# Side-chain swaps in a nanobody against an ArnR1-like winged helix-turn-helix protein

The target was the ArnR1-like winged helix-turn-helix domain-containing protein from a Thermoprotei archaeon.

Target sequence: MRMREKHRDVHVAYEILEAIRKRQIATVRQVIKDTGLSSRTVVDYVRWLEEKGWIISQLVGRSKLMMLTDEGEAILEKLAEIITQFRGR

Starting nanobody (numbered sequentially, like the target): EVQLVESGGGLVEAGGSLRLSCVASGLTSSDAILAWFRQVPGQEREFVSHIIWRDGKTYYADSVKGRFTISRDNAKNAMYLQMNELKPDDTAVYYCAAAEWDYVSGRYAGFFAFWGQGTQVTVSS

Here is the predicted structure of the unmutated complex.
Amino acid sequence: MRMREKHRDVHVAYEILEAIRKRQIATVRQVIKDTGLSSRTVVDYVRWLEEKGWIISQLVGRSKLMMLTDEGEAILEKLAEIITQFRGR
Amino acid sequence: EVQLVESGGGLVEAGGSLRLSCVASGLTSSDAILAWFRQVPGQEREFVSHIIWRDGKTYYADSVKGRFTISRDNAKNAMYLQMNELKPDDTAVYYCAAAEWDYVSGRYAGFFAFWGQGTQVTVSS
């Protein structure tokens, strides 16, 4: 491992936020399943998204429940617009 | 105020079925989320399933998917959990919970702010 720089892929962030929004309240396991991303990737991005204030979470038993904040909803909307343009839609 | 009353728990042999009911009163928003959680003795509560009240979309924890079915009856303000192929590991107190839309914040405030008293499910081996 040459560098520990954290790369934040806009598409990955978008997919995780969208997976949470679609369920309104999602567990980490549900997001892993819905996105097809590795558990390590989802866990790393969830921590970062919490630090940004875009999601909140609550541990209930063994399940980490996640929900978008107002800021998270707003950023997801902007990401959707940007990603659509880059995909040629 | 939202009030939730569970019923339908009991003793059942492994491989059997139970249907839990949750009657919700005082819901003020069609955007509410209703959920089932369970608490295994000596453990913390865990998510089982939820349903979005407005569109009836359902979601399940992996440990129950394919065996449990959540449903609703809007006319009765009731939510149900059909539990099939029960295992001893399903033994728990099952709670109905609700998250209601907070119009001030524009979000689900406090996640699941409303909880029922719980109904015991015991699955014998």
């Amino acid at each position: 491992m040459r560098m520990r720089e954290k790369h934040r892929d806009v598409h990955v962030a978008y997919e995780i936020l969208e997976a949470i929004r679609k369920r309104q309240i999602a567990t980490v396991r549900q997001v892993i399943k819905d996105t097809g991303l590795s558990s390590r990737t989802v866990v790393d991005y969830v921590r970062w998204l919490e630090e940004k204030g875009w999601i909140i979470s609550q541990l209930v038993g063994r399940s980490k429940l996640m929900m978008l904040t107002d800021e998270g909803e707003a950023i997801l909307e902007k990401l959707a617009e940007i990603i659509t343009q880059f995909r040629g839609r | 105020e939202v009030q939730l009353v569970e019923s339908g728990g009991g003793l059942v042999e492994a491989g059997g079925s139970l249907r839990l009911s949750c009657v919700a009163s005082g819901l003020t928003s069609s955007d509410a989320i209703l959920a089932w959680f369970r608490q295994v003795p000596g453990q913390e509560r865990e998510f089982v399933s939820h349903i979005i009240w407005r569109d009836g979309k359902t979601y399940y924890a992996d440990s129950v998917k394919g065996r449990f079915t959540i449903s609703r009856d809007n006319a009765k303000n009731a939510m149900y959990l059909q539990m099939n192929e029960l295992k001893p590991d399903d033994t728990a107190v099952y709670y109905c919970a609700a998250a209601e839309w907070d119009y001030v914040s524009g979000r689900y405030a406090g996640f699941f702010a409303f909880w029922g008293q719980g109904t015991q499910v015991t699955v014998s081996s």

None of these binders was made or assayed, and all structures and binding effects are computed predictions.

## The CDR2 and CDR3 loops

Trial 1 swapped Y to M at position 59 in the binder's CDR2, with G to E at 106 and F to L at 111 in CDR3. The set was computed to be neutral. Neither it nor the starting design could be placed reliably on the target, so contacts offered no explanation.

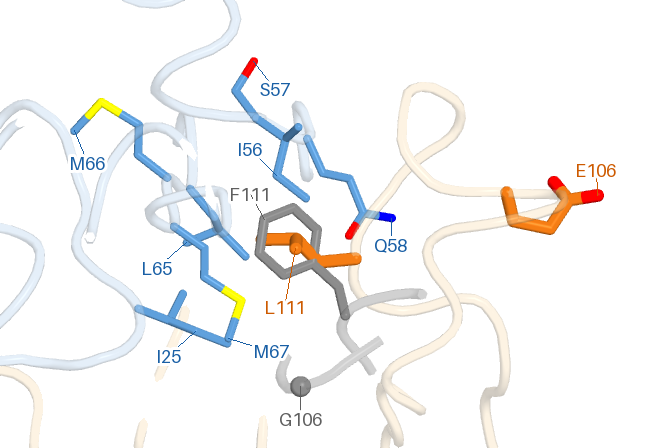
F to L at position 111 and G to E at 106, with old side chains in gray, new ones in orange and target residues, including I25, Q58 and L65, in blue. Throughout, dashed lines are the polar contacts of just the one model drawn; only those that persist from model to model count as bonds in the text.

Trial 2 changed Y to V at position 59, S to N at 105 and F to N at 112, a combination expected to hurt. The binding mode stayed uncertain, and the starting design remained the current lead.

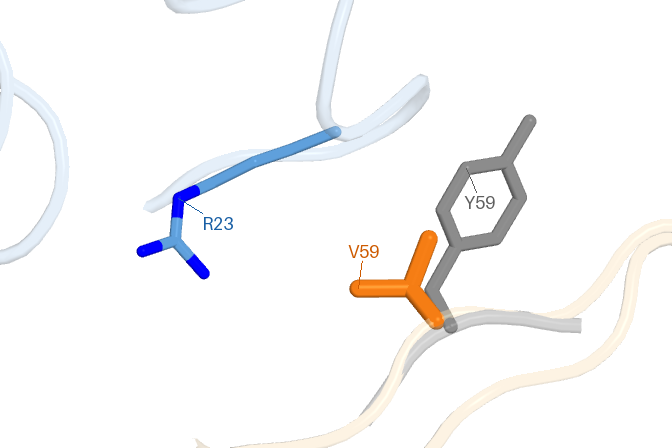
Y to V at position 59 near target R23, with the old binder laid onto the new pose.

In trial 3, Y to N at position 59 was computed to be favorable and gave a new lead. A defined pose emerged, in which binder N59 lay against target R23 and hydrogen-bonded to both that residue and the backbone of target I25. A short amide that can donate and accept hydrogen bonds probably suited this polar spot better than tyrosine.

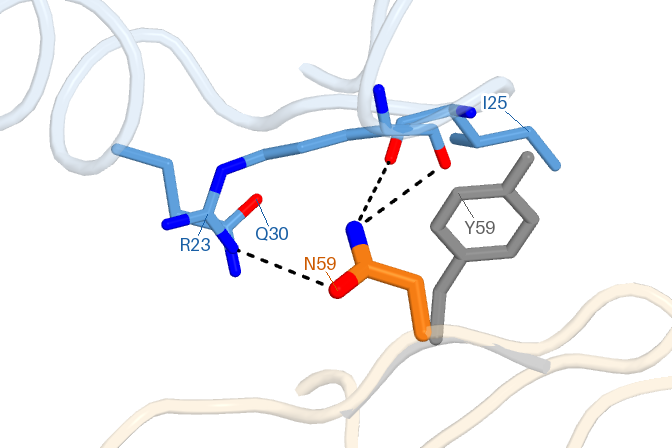
Y to N at position 59 near target R23, I25 and Q30, with the old binder laid onto the new pose.

## CDR3 and the target's strands

Trial 4 combined W to H at position 101, R to F at 107 and F to K at 112, and was expected to hurt greatly. In the current lead, W101 had grazed target D70 and R107 had lacked a steady partner. Binder F112 had rested on target I25 and L65, with its backbone hydrogen-bonded to target Q58. The variant lost its defined pose, perhaps because lysine brought a charge to that hydrophobic patch.

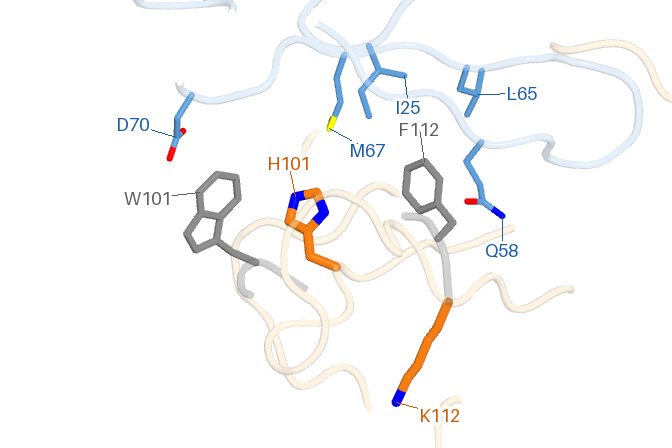
F to K at position 112 and W to H at 101, with target I25, Q58, L65, M67 and D70.

Trial 5 made one swap, F to V at position 112, which was computed to be unfavorable. The pose again became uncertain. Although hydrophobic, valine was probably too short to cover target I25 and L65 as the ring had.

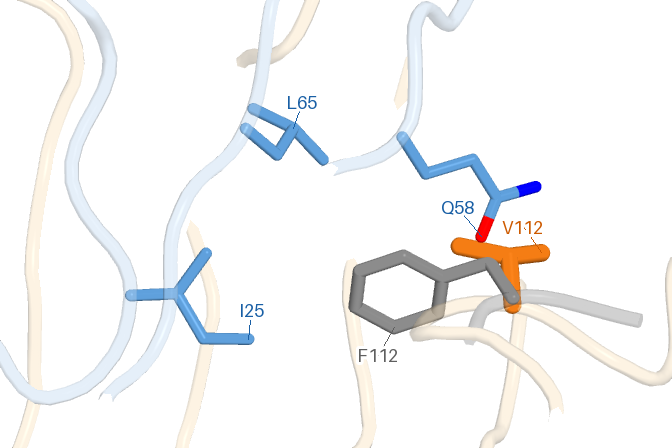
F to V at position 112, with target I25, Q58 and L65.

Trial 6 changed I to Y at position 52, R to L at 107, Y to W at 108 and F to S at 112. The computed effect was strongly unfavorable. Binder I52 had touched target Q24, and binder Y108 target M67, but the variant could not be placed reliably. Losing the F112 ring was a plausible contributor, given trial 5.

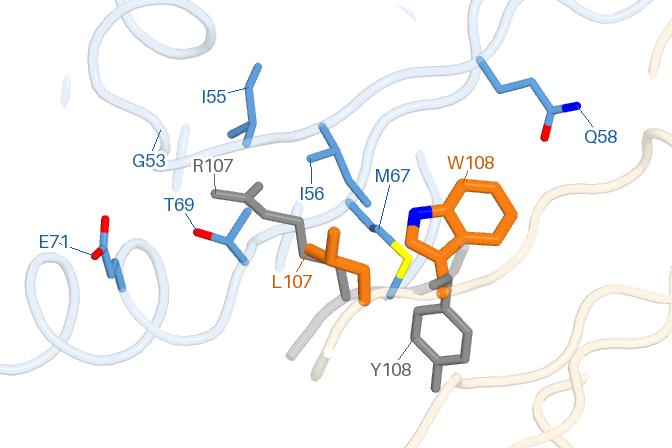
Y to W at position 108 and R to L at 107, with target residues including I56, M67 and T69.

The swap in trial 7, A to P at position 99, was expected to hurt. This CDR3 alanine had made no lasting target contact, yet the pose became uncertain. Contacts did not explain this, although proline may have distorted the base of the loop.

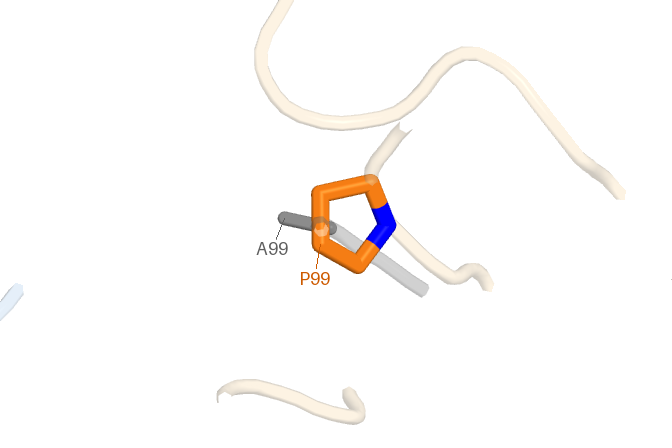
A to P at position 99, with no target residue close enough to be drawn.

## CDR2 near target Q24, and the middle of CDR3

Trial 8 swapped I to Q at position 52, K to P at 57 and R to N at 107. Together they were expected to help, and all were carried forward. Binder Q52 added a hydrogen bond to target Q24, which isoleucine could only lean against. P57 touched target R23 as well as Q24, and N107 reached target I56. The framework's E44 lost its hydrogen bond to the backbone of target R62.

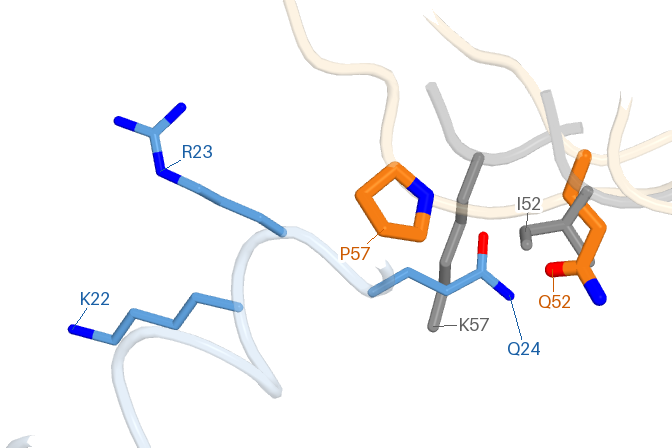
K to P at position 57 and I to Q at 52, with target K22, R23 and Q24.

Reversing one of these in trial 9, P to K at position 57, was computed to be unfavorable. Lysine only brushed target R21, K22 and Q24, and binder Q52 lost its hydrogen bond. Proline may have steadied CDR2, or lysine may have been poorly suited to this positively charged stretch of the target.

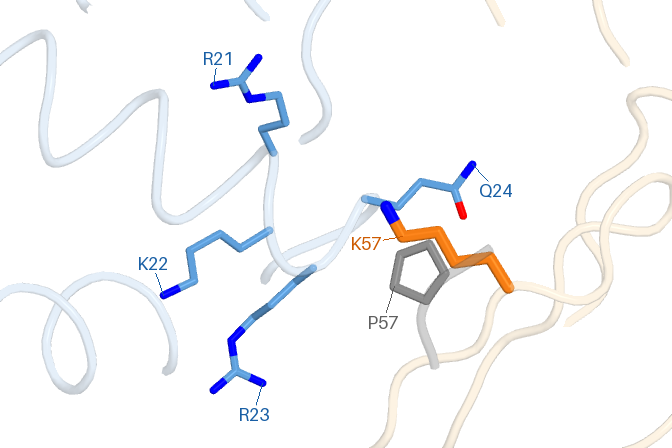
P to K at position 57, with target R21, K22, R23 and Q24.

Trial 10, V to A at position 104, was expected to make little difference and was not kept. Neither side chain held a steady contact with the target.

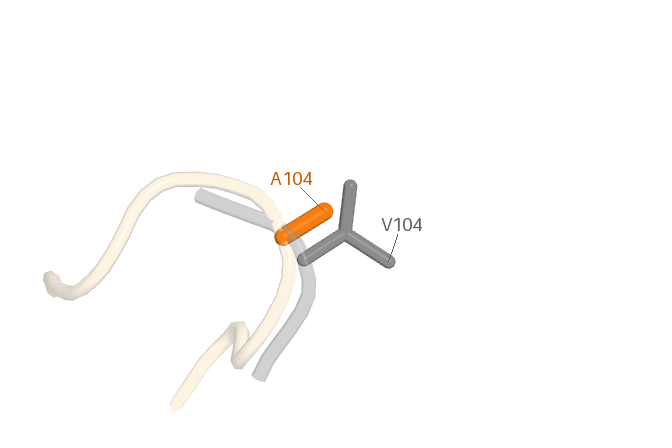
V to A at position 104, with no target residue close enough to be drawn.

## The strand face and the neighboring target loops

In trial 11, F to L at position 111 was computed to be favorable and entered the current lead. Leucine kept the ring's contacts with target I56, S57, Q58, L65 and M67, but gave up I25 and M66. Elsewhere, binder Q43 gained a hydrogen bond and E46 a salt bridge to target R62, while binder E44 stopped touching it. Binder H50 gained a hydrogen bond to the backbone of target I25. The benefit may therefore have come from a reseating of the nanobody.

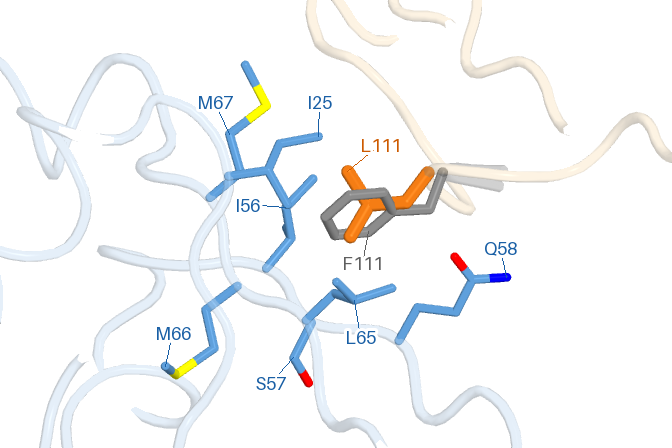
F to L at position 111, with target residues including I25, I56, Q58, L65 and M67.

Trial 12 combined I to T at position 33, P to K at 57, Y to G at 103 and L to F at 111, and was expected to hurt badly. In CDR1, T33 kept target I25 but lost Q24. Binder K57 still touched target Q24, position 103 remained without a partner, and F111 regained its broader footprint. Binder E44 returned to target R62, while the binder's Q43 and H50 hydrogen bonds disappeared. No single swap could be blamed.

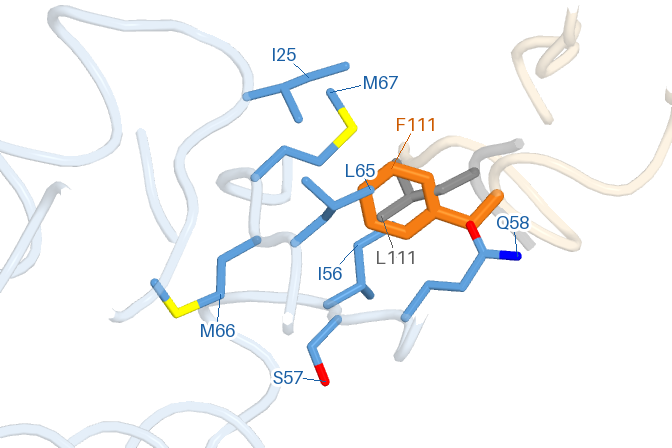
L to F at position 111, with target residues including I25, Q58, M66 and M67.

Trial 13 tried L to I at position 111, with an unfavorable computed result. Isoleucine added contacts with target I25 and M66 and a backbone hydrogen bond to target Q58. However, binder Q43 lost its bond to target R62, and binder Y108 left target M67. Branching nearer the backbone may have improved local contact at the expense of the wider fit.

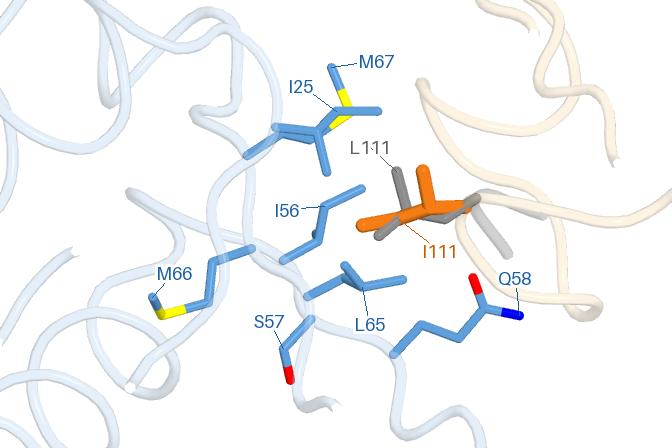
L to I at position 111, with target residues including I25, Q58, M66 and M67.

Trial 14 swapped I to W at position 33, Q to T at 52, G to N at 110 and F to Y at 112. The set was computed to be highly unfavorable. W33 additionally reached target M67, T52 touched target Q24 without glutamine's hydrogen bond, and N110 and Y112 matched their predecessors' contacts. Binder E44 gained a hydrogen bond, but those from binder Q43 and R45 to target R62 and from H50 to target I25 were lost, suggesting a poorer overall seating.

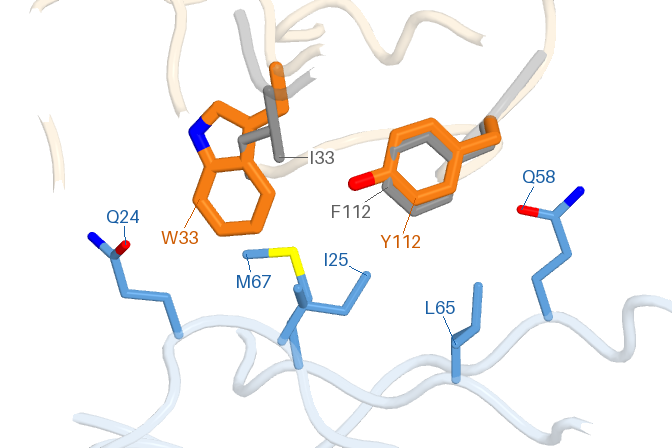
F to Y at position 112 and I to W at 33, with target Q24, I25, Q58, L65 and M67.

Trial 15 changed Q to Y at position 52, P to K at 57 and Y to G at 103, which was expected to hurt severely. Y52 lay against target Q24 without bonding to it, K57 skimmed target K22 and Q24, and position 103 still had no steady contact. The binder's Q43, R45 and H50 hydrogen bonds again vanished. Lysine probably contributed, as in trial 9.

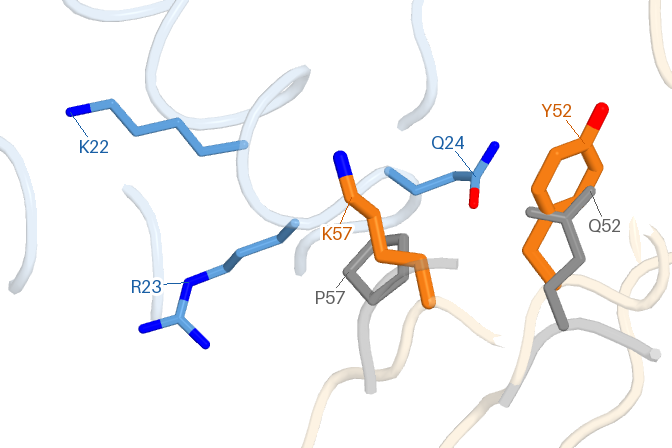
P to K at position 57 and Q to Y at 52, with target K22, R23 and Q24.

## CDR3 around target Q58 and M67, and the CDR2 edge

Trial 16 swapped V to L at position 104, Y to I at 108, G to P at 110 and L to F at 111. This combination was expected to help and became the current lead. L104 reached target M67, which position 108 gave up, leaving I108 in faint contact with target I56. P110 settled against target Q58, which glycine had only grazed. F111 added target I25 and a backbone hydrogen bond to target Q58. Binder N107 met target T69 and bonded to the backbone of target D70, while binder Q52 lost its bond to target Q24.

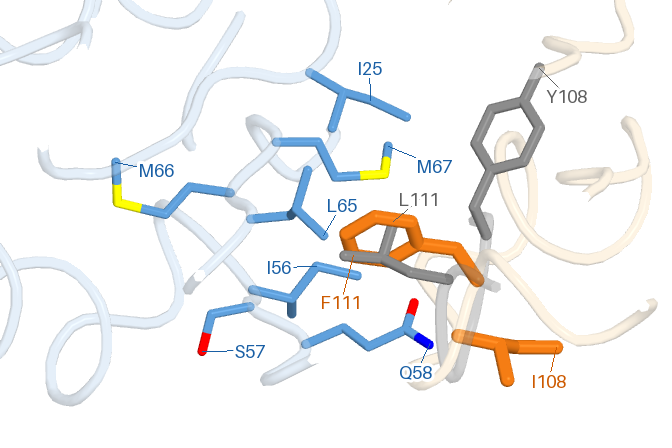
L to F at position 111 and Y to I at 108, with target residues including I25, I56, Q58 and M67.

For trial 17, P to T at position 57, the computed effect was about neutral, and proline was retained. By then it scarcely reached target Q24, and threonine made no steady contact, so there was apparently little to lose.

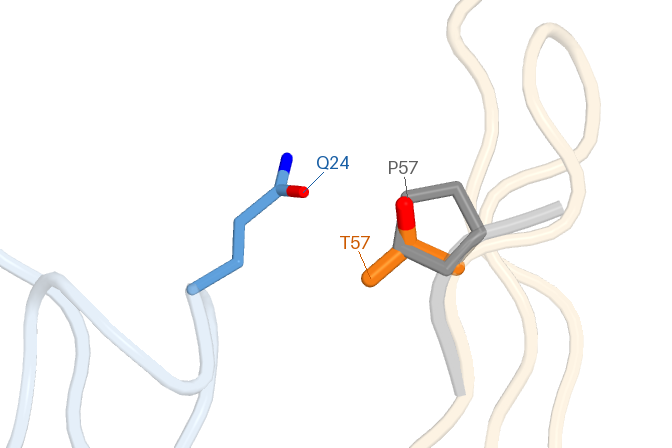
P to T at position 57, with target Q24.

In trial 18, P to G at position 110 was computed to be strongly unfavorable. Contact with target Q58 became marginal, binder L104 left target M67, and N107 lost its bond to target D70. Binder D62 no longer lay against target K33, although W101 gained contact with target M67. Proline probably both supplied packing and held CDR3 in a shape that flexible glycine could not maintain.

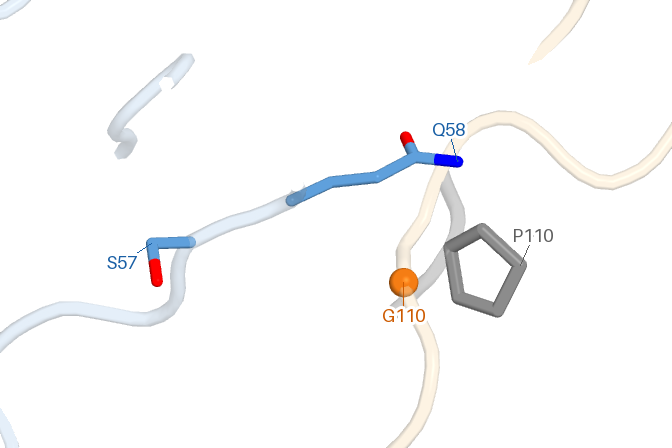
P to G at position 110, with target S57 and Q58.

## The whole interface

The best design came from trial 16. It was computed to be far more favorable than the start, with a confidently predicted interface.

Final nanobody: EVQLVESGGGLVEAGGSLRLSCVASGLTSSDAILAWFRQVPGQEREFVSHIQWRDGPTNYADSVKGRFTISRDNAKNAMYLQMNELKPDDTAVYYCAAAEWDYLSGNIAPFFAFWGQGTQVTVSS

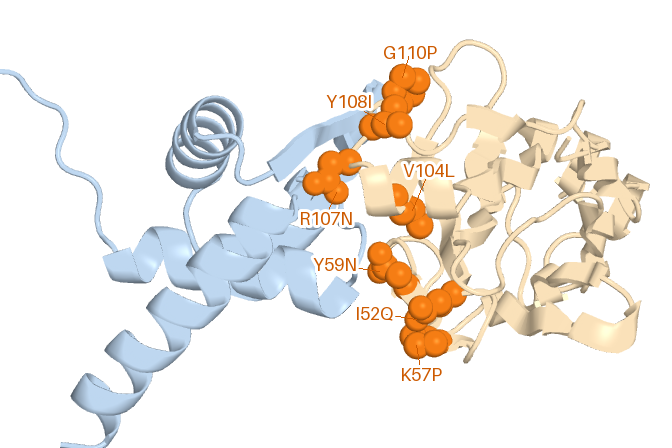
The final complex, with the target in pale blue, the binder in pale orange and side chains that differ from the start as orange spheres.

The predictions favored a hydrophobic, apparently stiffened CDR3 across the target's strands: proline at 110 against target Q58, phenylalanine at 112 over target I25 and L65, and a large nonpolar residue at 111. Leucine was preferred there in single swaps, while phenylalanine appeared in the best design, where neither its contribution nor that of L104 or I108 was isolated.

Around this core, they favored polar partners, notably a short amide at binder position 59 for target R23, Q30 and the I25 backbone. Binder H50 and N107 also bonded to the target's backbone. The framework, never varied, supplied Q43, R45 and E46 for target R62, D62 for target K33, and aromatic F37, F47 and W115 around target V60 and L65.

The predictions argued against shrinking binder F112, and against lysine at 57, proline at 99, isoleucine at 111 and glycine at 110. They also disfavored variants that gained local contacts while giving up the hydrogen bonds to target R62.